# A nanobody against a Micrococcales N-acetyltransferase domain

How can one small binder fit a surface that mixes nonpolar prolines, acidic aspartates, basic arginines and exposed backbone? Covering the prolines calls for hydrophobic contact, while covering a charged or polar group strips away water that may need replacing with a partner. This is the problem posed by our site on an N-acetyltransferase domain-containing protein from Micrococcales. All structures and binding effects here are computed estimates, still awaiting experimental confirmation.

Target sequence: MAALEFRPANEVPFDDVQTVLGSSQAGRCQCQRQVLGDRSWWDMPVGERRMRLAEQSCAGDPAAPTTSGLVAYDDGEPAGWVAVAPRPTYRRYYGRSPVVWRGRHEDRDDDGVWVAACFVVRAGHRGGGLMYELAAAAVDFARSRGATALEGYPIVAADGGEVVWDEASVGTPQVFAAAGLTQVSAPTSRRRVVRIDFDEVSPP

Starting nanobody: EVQLVESGGGLVQTGDSLRLSCAASGSLSKFRLVAWFRQAPGKQRELVARVARNGYIEYADFAKVRFTISRDTAKQTVYLQMSSLRPEDTAVYYCAVVYKLKPYWGQGTQVTVSS

Modelled complex:
């Protein structure tokens, strides 16, 4: 019964995004880990990270032509977040030797390829499969905004090990597979590159 | 660096049709999104229609039946065909595109629909 709705972040108050992120690790990161290079991220105060997320999402500006994510609402309550934007947005993956490019021969600056880069499920809303719904919504959103493909870069847990928040927030292979993405690369024992390519839609 | 020029606005009567044009400097095929927005006096700017490079089209609810967005890649022009116009459609209509992660806006064209 509960109505699960997904809204582009620019169409919602920024406070709703902050409610989902909370005050824990997601609230300290503000999804900037993927947008910033390693040195820039490590040095940036949380307040500046928050300001950058507000700018990137265009939260509160329904007339913004772009946004950087979706907010999930569970029966009207902010419940989840997914950062989804063109791949060149995510500067973490454009450093000196980023593993996601290993063995791949394509235009890295192709802004038709998007990434679902960061997933957050609000405390109290976990255990109901919302991350699966966020991934599906990110696929639909990217396609509706002109993407030719959507990628994810999940981390698998080492045998017997735990996945830390930074690694879990990028999504899991299972979550992406359920959304229709398939593995296109396994550049390390833990990193996976998953992808879905979209067909073009004829104009009406 | 992207320039957009809207045209085709004007004063029309309720029930009339009007076609707006947006001429772009450069190839439409390079823009991930092309859109029309409008802003009525005293109101926030709102989406009218957008078309993605892959052909996906989205209309605002008020536009779904009465308006059609289209592209002419030979002329590098985006159109908004408006029919069955109503006084509440009175607004400045803006063309926008997204290129290399950034939005670009035209100057706007006024549409006024009288009773």
């Amino acid at each position: 019964m509960a109505a699960l709705e997904f809204r582009p972040a620019n169409e919602v108050p920024f406070d709703d995004v902050q409610t989902v992120l909370g005050s824990s690790q997601a609230g300290r990161c503000q999804c900037q880990r993927q947008v910033l290079g390693d040195r820039s991220w490590w040095d940036m105060p949380v307040g500046e990270r928050r300001m950058r997320l507000a700018e990137q999402s265009c939260a509160g500006d329904p007339a913004a032509p772009t946004t950087s994510g979706l907010v999930a609402y569970d029966d009207g309550e902010p419940a989840g977040w997914v950062a989804v934007a063109p791949r060149p947005t995510y500067r973490r993956y454009y450093g000196r030797s980023p593993v996601v490019w290993r063995g791949r021969h394509e235009d890295r600056d192709d802004d038709g390829v998007w990434v679902a880069a960061c997933f957050v499920v609000r405390a109290g809303h976990r255990g109901g499969g919302l991350m699966y719904e966020l991934a599906a919504a990110a696929v639909d959103f990217a396609r509706s905004r002109g993407a030719t493909a959507l990628e994810g870069y999940p981390i698998v847990a080492a045998d017997g090990g735990e996945v830390v928040w930074d690694e879990a927030s990028v999504g899991t292979p299972q979550v992406f597979a359920a959304a229709g993405l398939t593995q296109v690369s396994a550049p390390t024992s833990r990193r996976r590159v998953v992808r879905i390519d979209f067909d073009e839609v004829s104009p009406p | 660096e992207v320039q957009l020029v809207e045209s085709g606005g004007g004063l029309v009567q309720t029930g009339d049709s009007l076609r707006l044009s947006c001429a772009a400097s450069g190839s439409l095929s390079k823009f991930r999104l092309v859109a029309w927005f409008r802003q009525a006096p005293g109101k926030q700017r709102e989406l009218v229609a957008r078309v993605a490079r892959n052909g996906y089209i989205e209309y605002a609810d008020f536009a779904k039946v009465r308006f059609t967005i289209s592209r002419d890649t030979a002329k590098q022009t985006v159109y908004l065909q408006m029919s069955s116009l109503r006084p509440e459609d009175t607004a400045v209509y803006y063309c926008a595109v997204v290129y290399k992660l950034k939005p670009y806006w035209g100057q706007g064209t006024q549409v006024t629909v009288s009773s």

Numbering runs sequentially along each chain, without an antibody numbering scheme. Mutations are always in the binder, and target residues are marked as such. Each round is compared with the baseline, the best design up to that point.

## CDR1 and the neighbouring loops

Problem. Round 1 makes R32Y in CDR1. What does trading a positive charge for an aromatic ring do?

Solution. It is predicted to stabilize the complex. R32 lies against target W114 and G146, whereas Y32 leaves the tryptophan, keeps G146 and adds target D111 and G112. A flat ring may fit this glycine-rich surface better than a flexible arginine. Y32 enters the baseline.

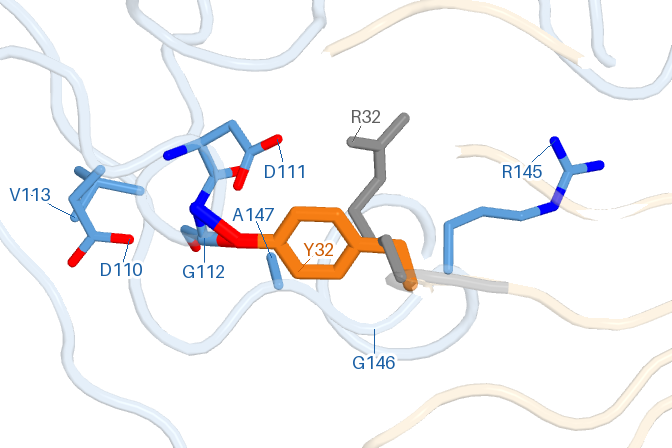
R32Y near target D111, G112 and G146, with the old side chain gray, the new one orange and target residues blue. The close-ups each come from a single predicted structure, whose polar contacts are dashed; the discussion ignores those that don't recur across predictions.

Problem. Round 2 combines R50W and G55L in CDR2 with K100H in CDR3. How does the complex respond?

Solution. The prediction is strong destabilization. R50 originally rests on target R145, despite their like charges. The nanobody now docks differently, with W50 against target F14, A54 and A59. Positions 55 and 100 lose their faint contacts with target V201 and D111, respectively. The added bulk may not fit the original arrangement, and the baseline stays.

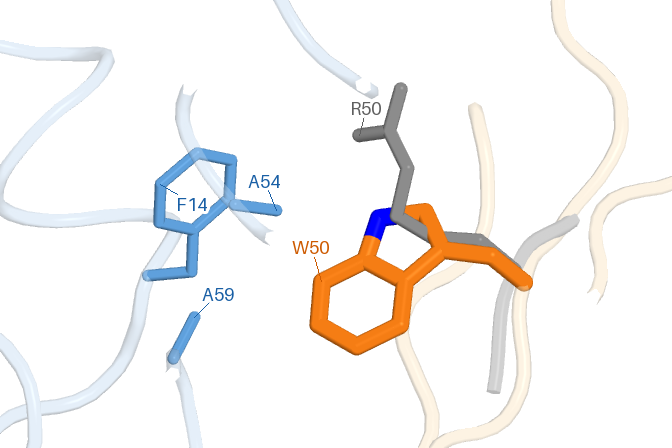
R50W with target F14, A54 and A59, the old binder laid onto the new pose.

Problem. Round 3 makes Y32H, Y56N and L101M, one in each CDR. What follows?

Solution. Together they are predicted to destabilize the complex. H32 hydrogen-bonds to target D111 but gives up G112 and G146. N56 still touches target S144, and M101 adds target T89 to the leucine's contacts with P86 and P88. The new hydrogen bond may not repay the lost packing, though no mutation is isolated. None is kept.

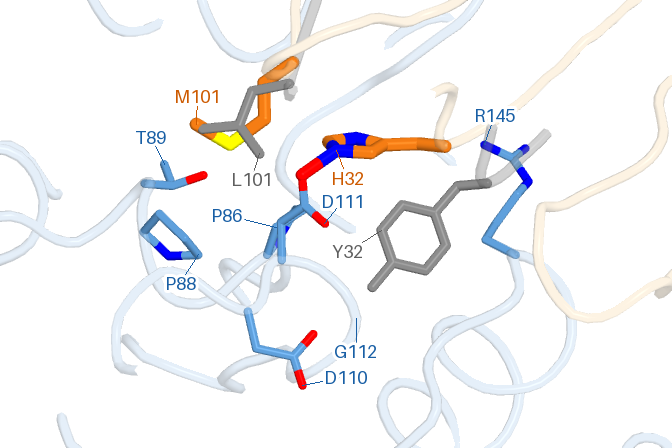
Y32H and L101M with target D111, G112, P86, P88 and T89.

## CDR2 and CDR3 across the site

Problem. Round 4 pairs E58Q in CDR2 with P103K in CDR3. What does the more positive binder do?

Solution. A large destabilization is predicted. Q58 only grazes target R145, where E58 had no steady contact, and K103 stays on target P65. Binder R53 gains salt bridges to target D110 and D111, and Y56 reaches target R143, but Y32 loses target D111. Removing proline may loosen CDR3 enough to outweigh these gains. Both mutations are dropped.

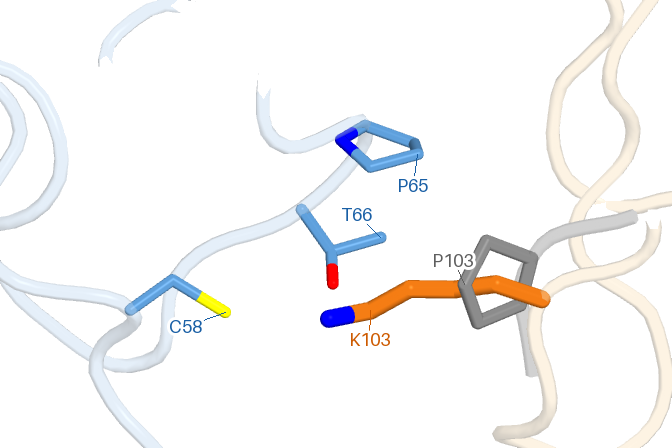
P103K beside target P65 and T66.

Problem. Round 5 tests K100Y alone. How does tyrosine fare at this CDR3 position?

Solution. In this baseline it is predicted to destabilize the complex sharply. K100 merely brushes target D111, while Y100 lies on target P88. A ring against proline is usually reasonable chemistry, so the contacts do not explain the loss. K100 stays.

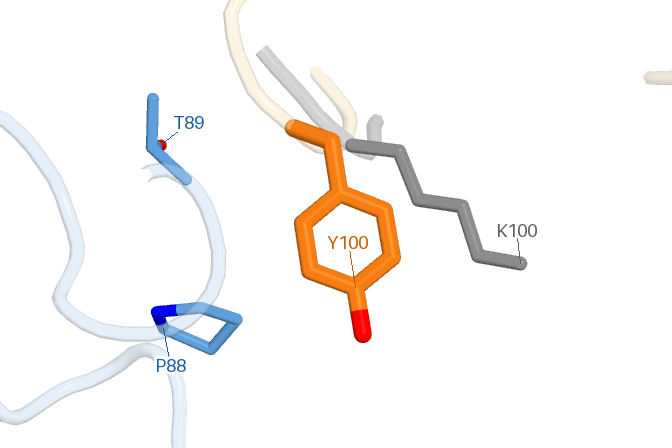
K100Y with target P88 and T89, the old binder laid onto the new pose.

Problem. Round 6 alters CDR2 with R50K, G55S and Y56T. What is the effect?

Solution. The set is predicted to be strongly destabilizing. No reliable docking emerges to compare with the old contacts of R50 on target R145, G55 near target V201 and Y56 on target S144. Lysine keeps the charge but lacks arginine's flat guanidinium group, which may matter, as may the other two changes. The baseline holds.

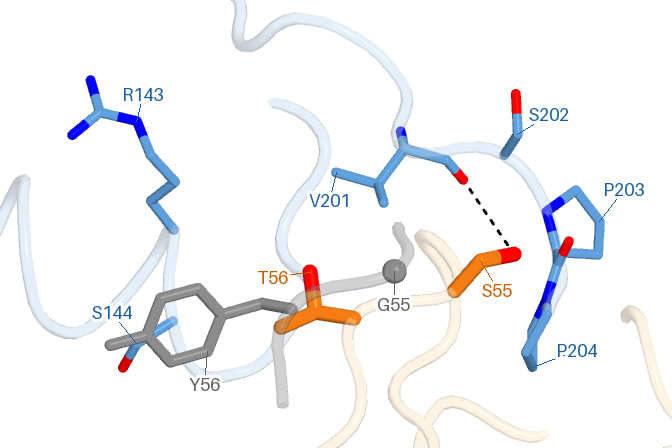
Y56T and G55S near target S144 and V201.

Problem. Round 7 brings A52Y and E58T in CDR2 together with K100N. How do they compare with the baseline?

Solution. They are predicted to destabilize the complex severely. A52 only skims target S144, R145 and G146, while Y52 presses on the latter two and hydrogen-bonds to the R145 backbone. T58 grazes target S144, and N100 has no steady partner. Y32 gains hydrogen bonds too, but R50 leaves target R145 and N54 loses its bond to the target R143 backbone. The large ring may displace its neighbours. The set is discarded.

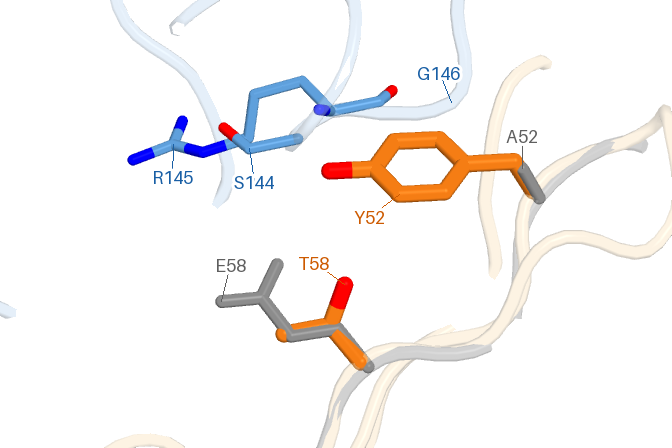
A52Y and E58T with target S144, R145 and G146, the old binder laid onto the new pose.

Problem. Round 8 makes L101I in CDR3. Are the two isomers interchangeable?

Solution. Isoleucine is predicted to destabilize the complex. Leucine spans target P86 and P88, whereas isoleucine, branching nearer the backbone, reaches only P86. Shape appears to matter, and a new salt bridge from R53 to target D111 does not compensate. L101 remains.

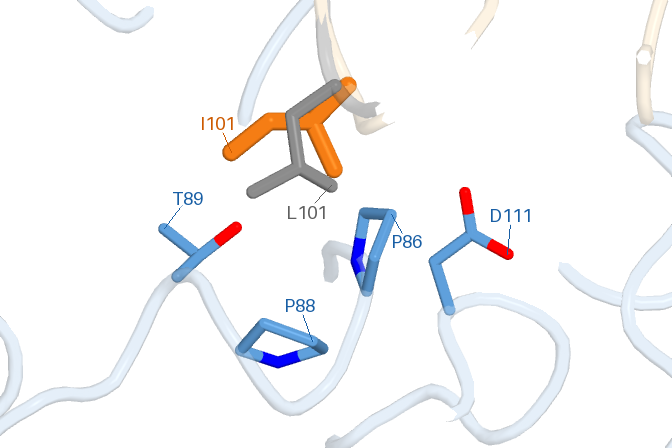
L101I beside target P86 and P88.

Problem. Round 9 combines L33G in CDR1 with R50D in CDR2. What happens when the charge is reversed?

Solution. The pair is predicted to destabilize the complex greatly. Both original side chains rest on target R145, and the variant has no dependable pose. Aspartate might attract that arginine, but shortening both residues probably removes the surface that supports it. Neither is retained.

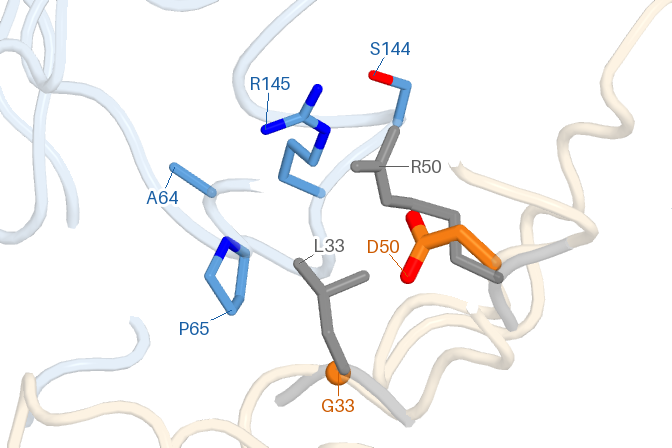
R50D and L33G near target R145, the variant laid onto the earlier design's pose.

Problem. Round 10 makes R50L and R53L in CDR2, plus L101I. What does this more hydrophobic face achieve?

Solution. Strong destabilization is the predicted result, and the docking becomes uncertain. In the baseline, R50 meets target R145, R53 grazes target G112 and G146, and L101 covers the target prolines. L101I already costs something alone, so the arginine replacements probably add to the damage. The baseline is unchanged.

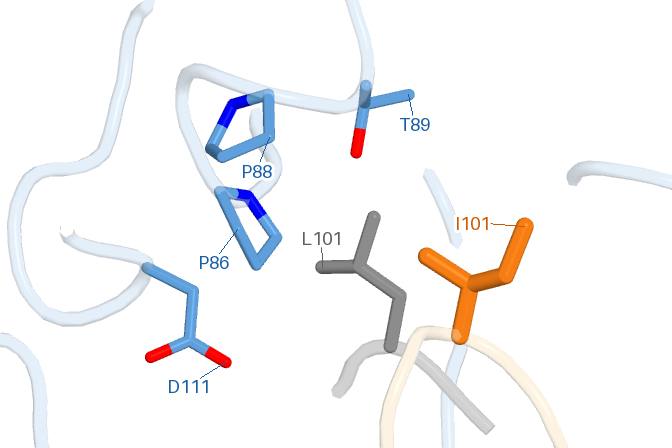
L101I near target P86 and P88, the variant laid onto the earlier design's pose.

Problem. Round 11 tries L101F alone. How does a ring compare with leucine?

Solution. It is predicted to destabilize the complex substantially. F101 keeps target P86 and P88 and extends to D111, which Y32 stops touching. The ring may intrude on CDR1's space, a cost not offset by F37 reaching target P65 or R53 pairing with target D111. Leucine stays.

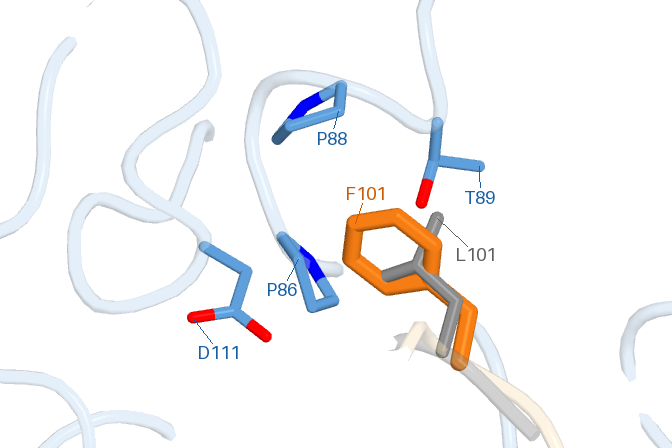
L101F with target P86, P88 and D111.

## Where CDR1 and CDR3 meet the target

Problem. Round 12 makes Y32L and L33F. What comes of moving the aromatic ring one position along CDR1?

Solution. This pair is predicted to stabilize the complex. L32 keeps only target D111 of the tyrosine's contacts, and position 33 switches from target R145 to P65. R53 gains a salt bridge to target D111, and N54 a hydrogen bond to the target A147 backbone. The benefit may come partly from CDR2 seating better. Both mutations join the baseline.

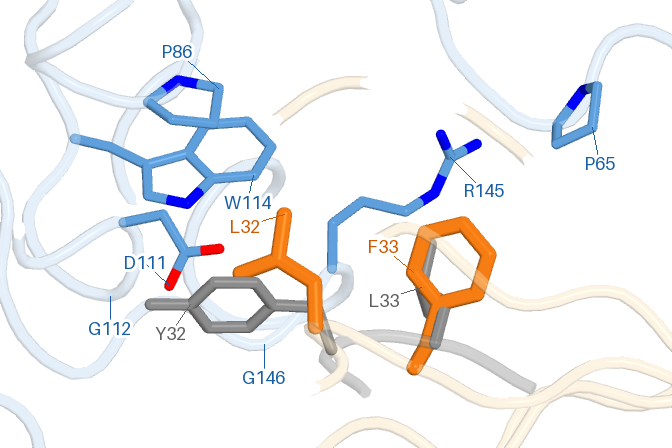
Y32L and L33F among target P65, D111, G146 and R145.

Problem. Round 13 pairs L101F with P103V. How does CDR3 take these in the new baseline?

Solution. The complex is predicted to be heavily destabilized. F101 keeps target P86 and P88 but exchanges T89 for D111, while V103 stays on target P65. L32 shifts from target D111 to W114 and G146. This echoes the apparent crowding in round 11, although losing proline may contribute. Neither is adopted.

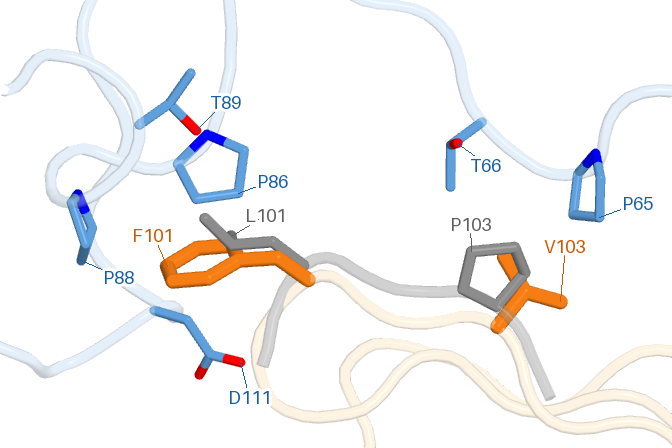
L101F and P103V with target P65, P86, P88 and D111.

Problem. Round 14 makes F33V. What does a smaller hydrophobic residue do in CDR1?

Solution. Valine is predicted to destabilize the complex. It touches target R145 in place of P65. Leucine also contacts that arginine, so the likelier explanation is that valine fills too little space. F33 is kept.

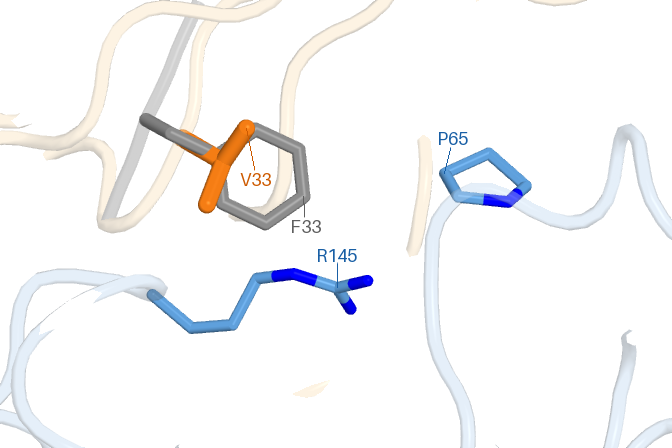
F33V with target P65 and R145.

Problem. Round 15 combines R50I, G55K and L101R. What results from redistributing positive charge?

Solution. A major destabilization is predicted. R101 preserves the leucine's contacts and forms salt bridges to target D109 and D111. However, I50 scarcely reaches target R145 and K55 has no stable partner. R53 loses its bridge to target D111, F33 leaves target P65, and N54 leaves target G146. The new charge pairs seem to come at the expense of existing interactions, and the baseline stands.

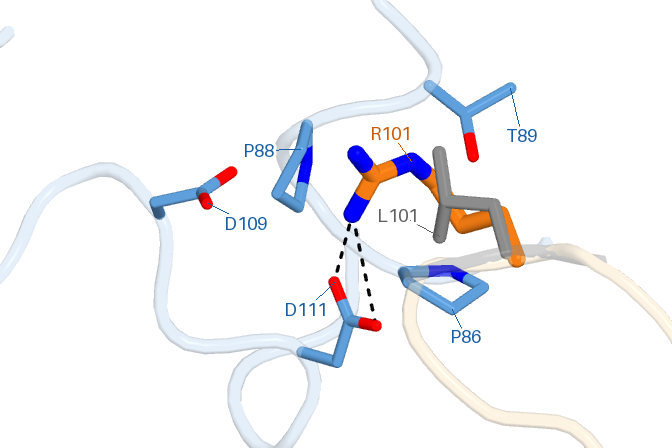
L101R with target P86, P88, D109 and D111.

## The target's acidic loop and helix end

Problem. Round 16 makes K30R in CDR1 and R50Q in CDR2. How does this pair fare?

Solution. It is predicted to destabilize the complex by a wide margin, leaving no trustworthy pose. K30 has only a glancing contact with target D111, so losing R50's packing on target R145 is the more plausible cause. Both are set aside.

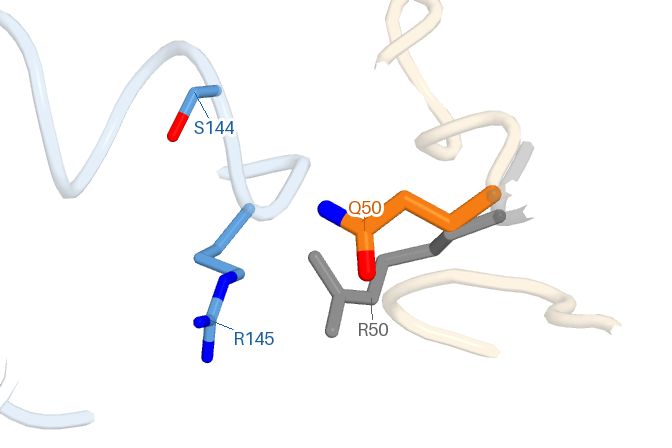
R50Q near target S144 and R145.

Problem. Round 17 joins F33L, A52G and K100Y, one per CDR. What is their combined effect?

Solution. The combination is predicted to stabilize the complex. L33 returns from target P65 to R145, and G52 just touches target G146. Where K100 only grazed target D111, Y100 packs on target P88 and D109, hydrogen-bonds to D109 and makes a backbone hydrogen bond with D111. L32 adds target W114 and G146, and R53 a salt bridge to target D110.

Tyrosine's polar contacts are absent in round 5, so the surrounding residues, including L32 and the smaller G52, may let it settle differently. No mutation can take sole credit, and all three are carried forward.

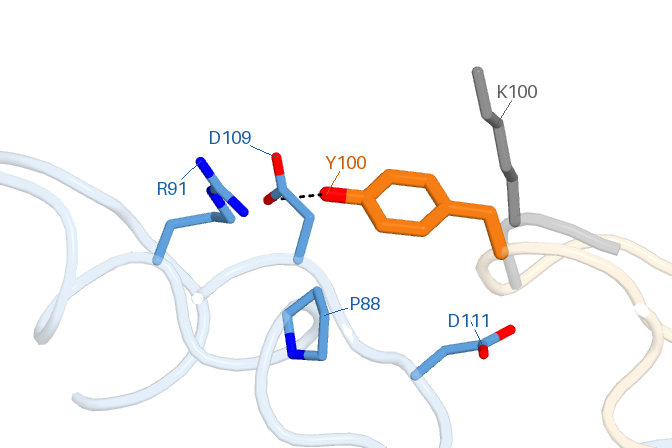
K100Y with target P88, D109 and D111.

Problem. Round 18 makes R50E in CDR2 and Y99R in CDR3. What do these charges do?

Solution. They are predicted to destabilize the complex drastically. R50 lies on target R145 and Y99 lightly touches target D111, so both replacements look complementary on paper. Yet no credible docking results, suggesting that opposite charges cannot replace the original fit. The baseline is retained.

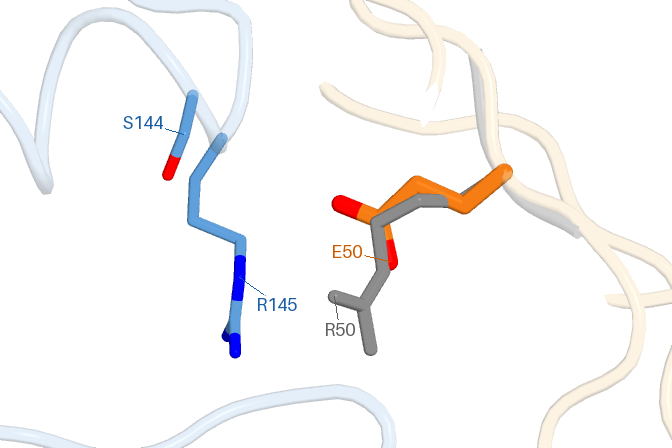
R50E near target S144 and R145, the variant laid onto the earlier design's pose.

## The whole interface

The best design is that of round 17, which differs from the start by R32L, A52G and K100Y. It is predicted to form a much more stable complex, with a confidently modelled interface.

Final nanobody: EVQLVESGGGLVQTGDSLRLSCAASGSLSKFLLVAWFRQAPGKQRELVARVGRNGYIEYADFAKVRFTISRDTAKQTVYLQMSSLRPEDTAVYYCAVVYYLKPYWGQGTQVTVSS

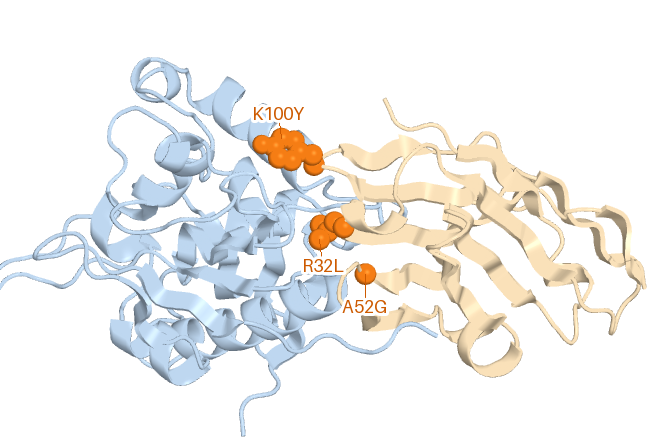
The final complex, with the target pale blue, the binder pale orange and side chains that differ from the start as orange spheres.

What does this target want? Around target R145, the predictions favor leucine at binder position 33, with phenylalanine also workable, and arginine at 50. Guanidinium groups can stack despite their charge, and every variant replacing R50 is strongly destabilized in the models, though each carries other mutations. Nearby, they favor a small residue at 52, leucine at 32 against target D111, W114 and G146, and N54 hydrogen-bonding to target backbone.

At the target's acidic loop, the favored partners are R53 for D110 and D111, and Y100 for D109, the latter only in a suitable background. Target P86 and P88 are best served by L101. Binder F37, P103 and W105 cover target P65, while R45, Y56, I57 and V98 complete the rim.

The predictions discourage isoleucine or phenylalanine at 101, very small residues at 33 and, less certainly, bulk at 52 or replacing G55 or P103. Above all, they favor preserving the fit of neighbouring loops over adding a salt bridge or hydrogen bond that disturbs it.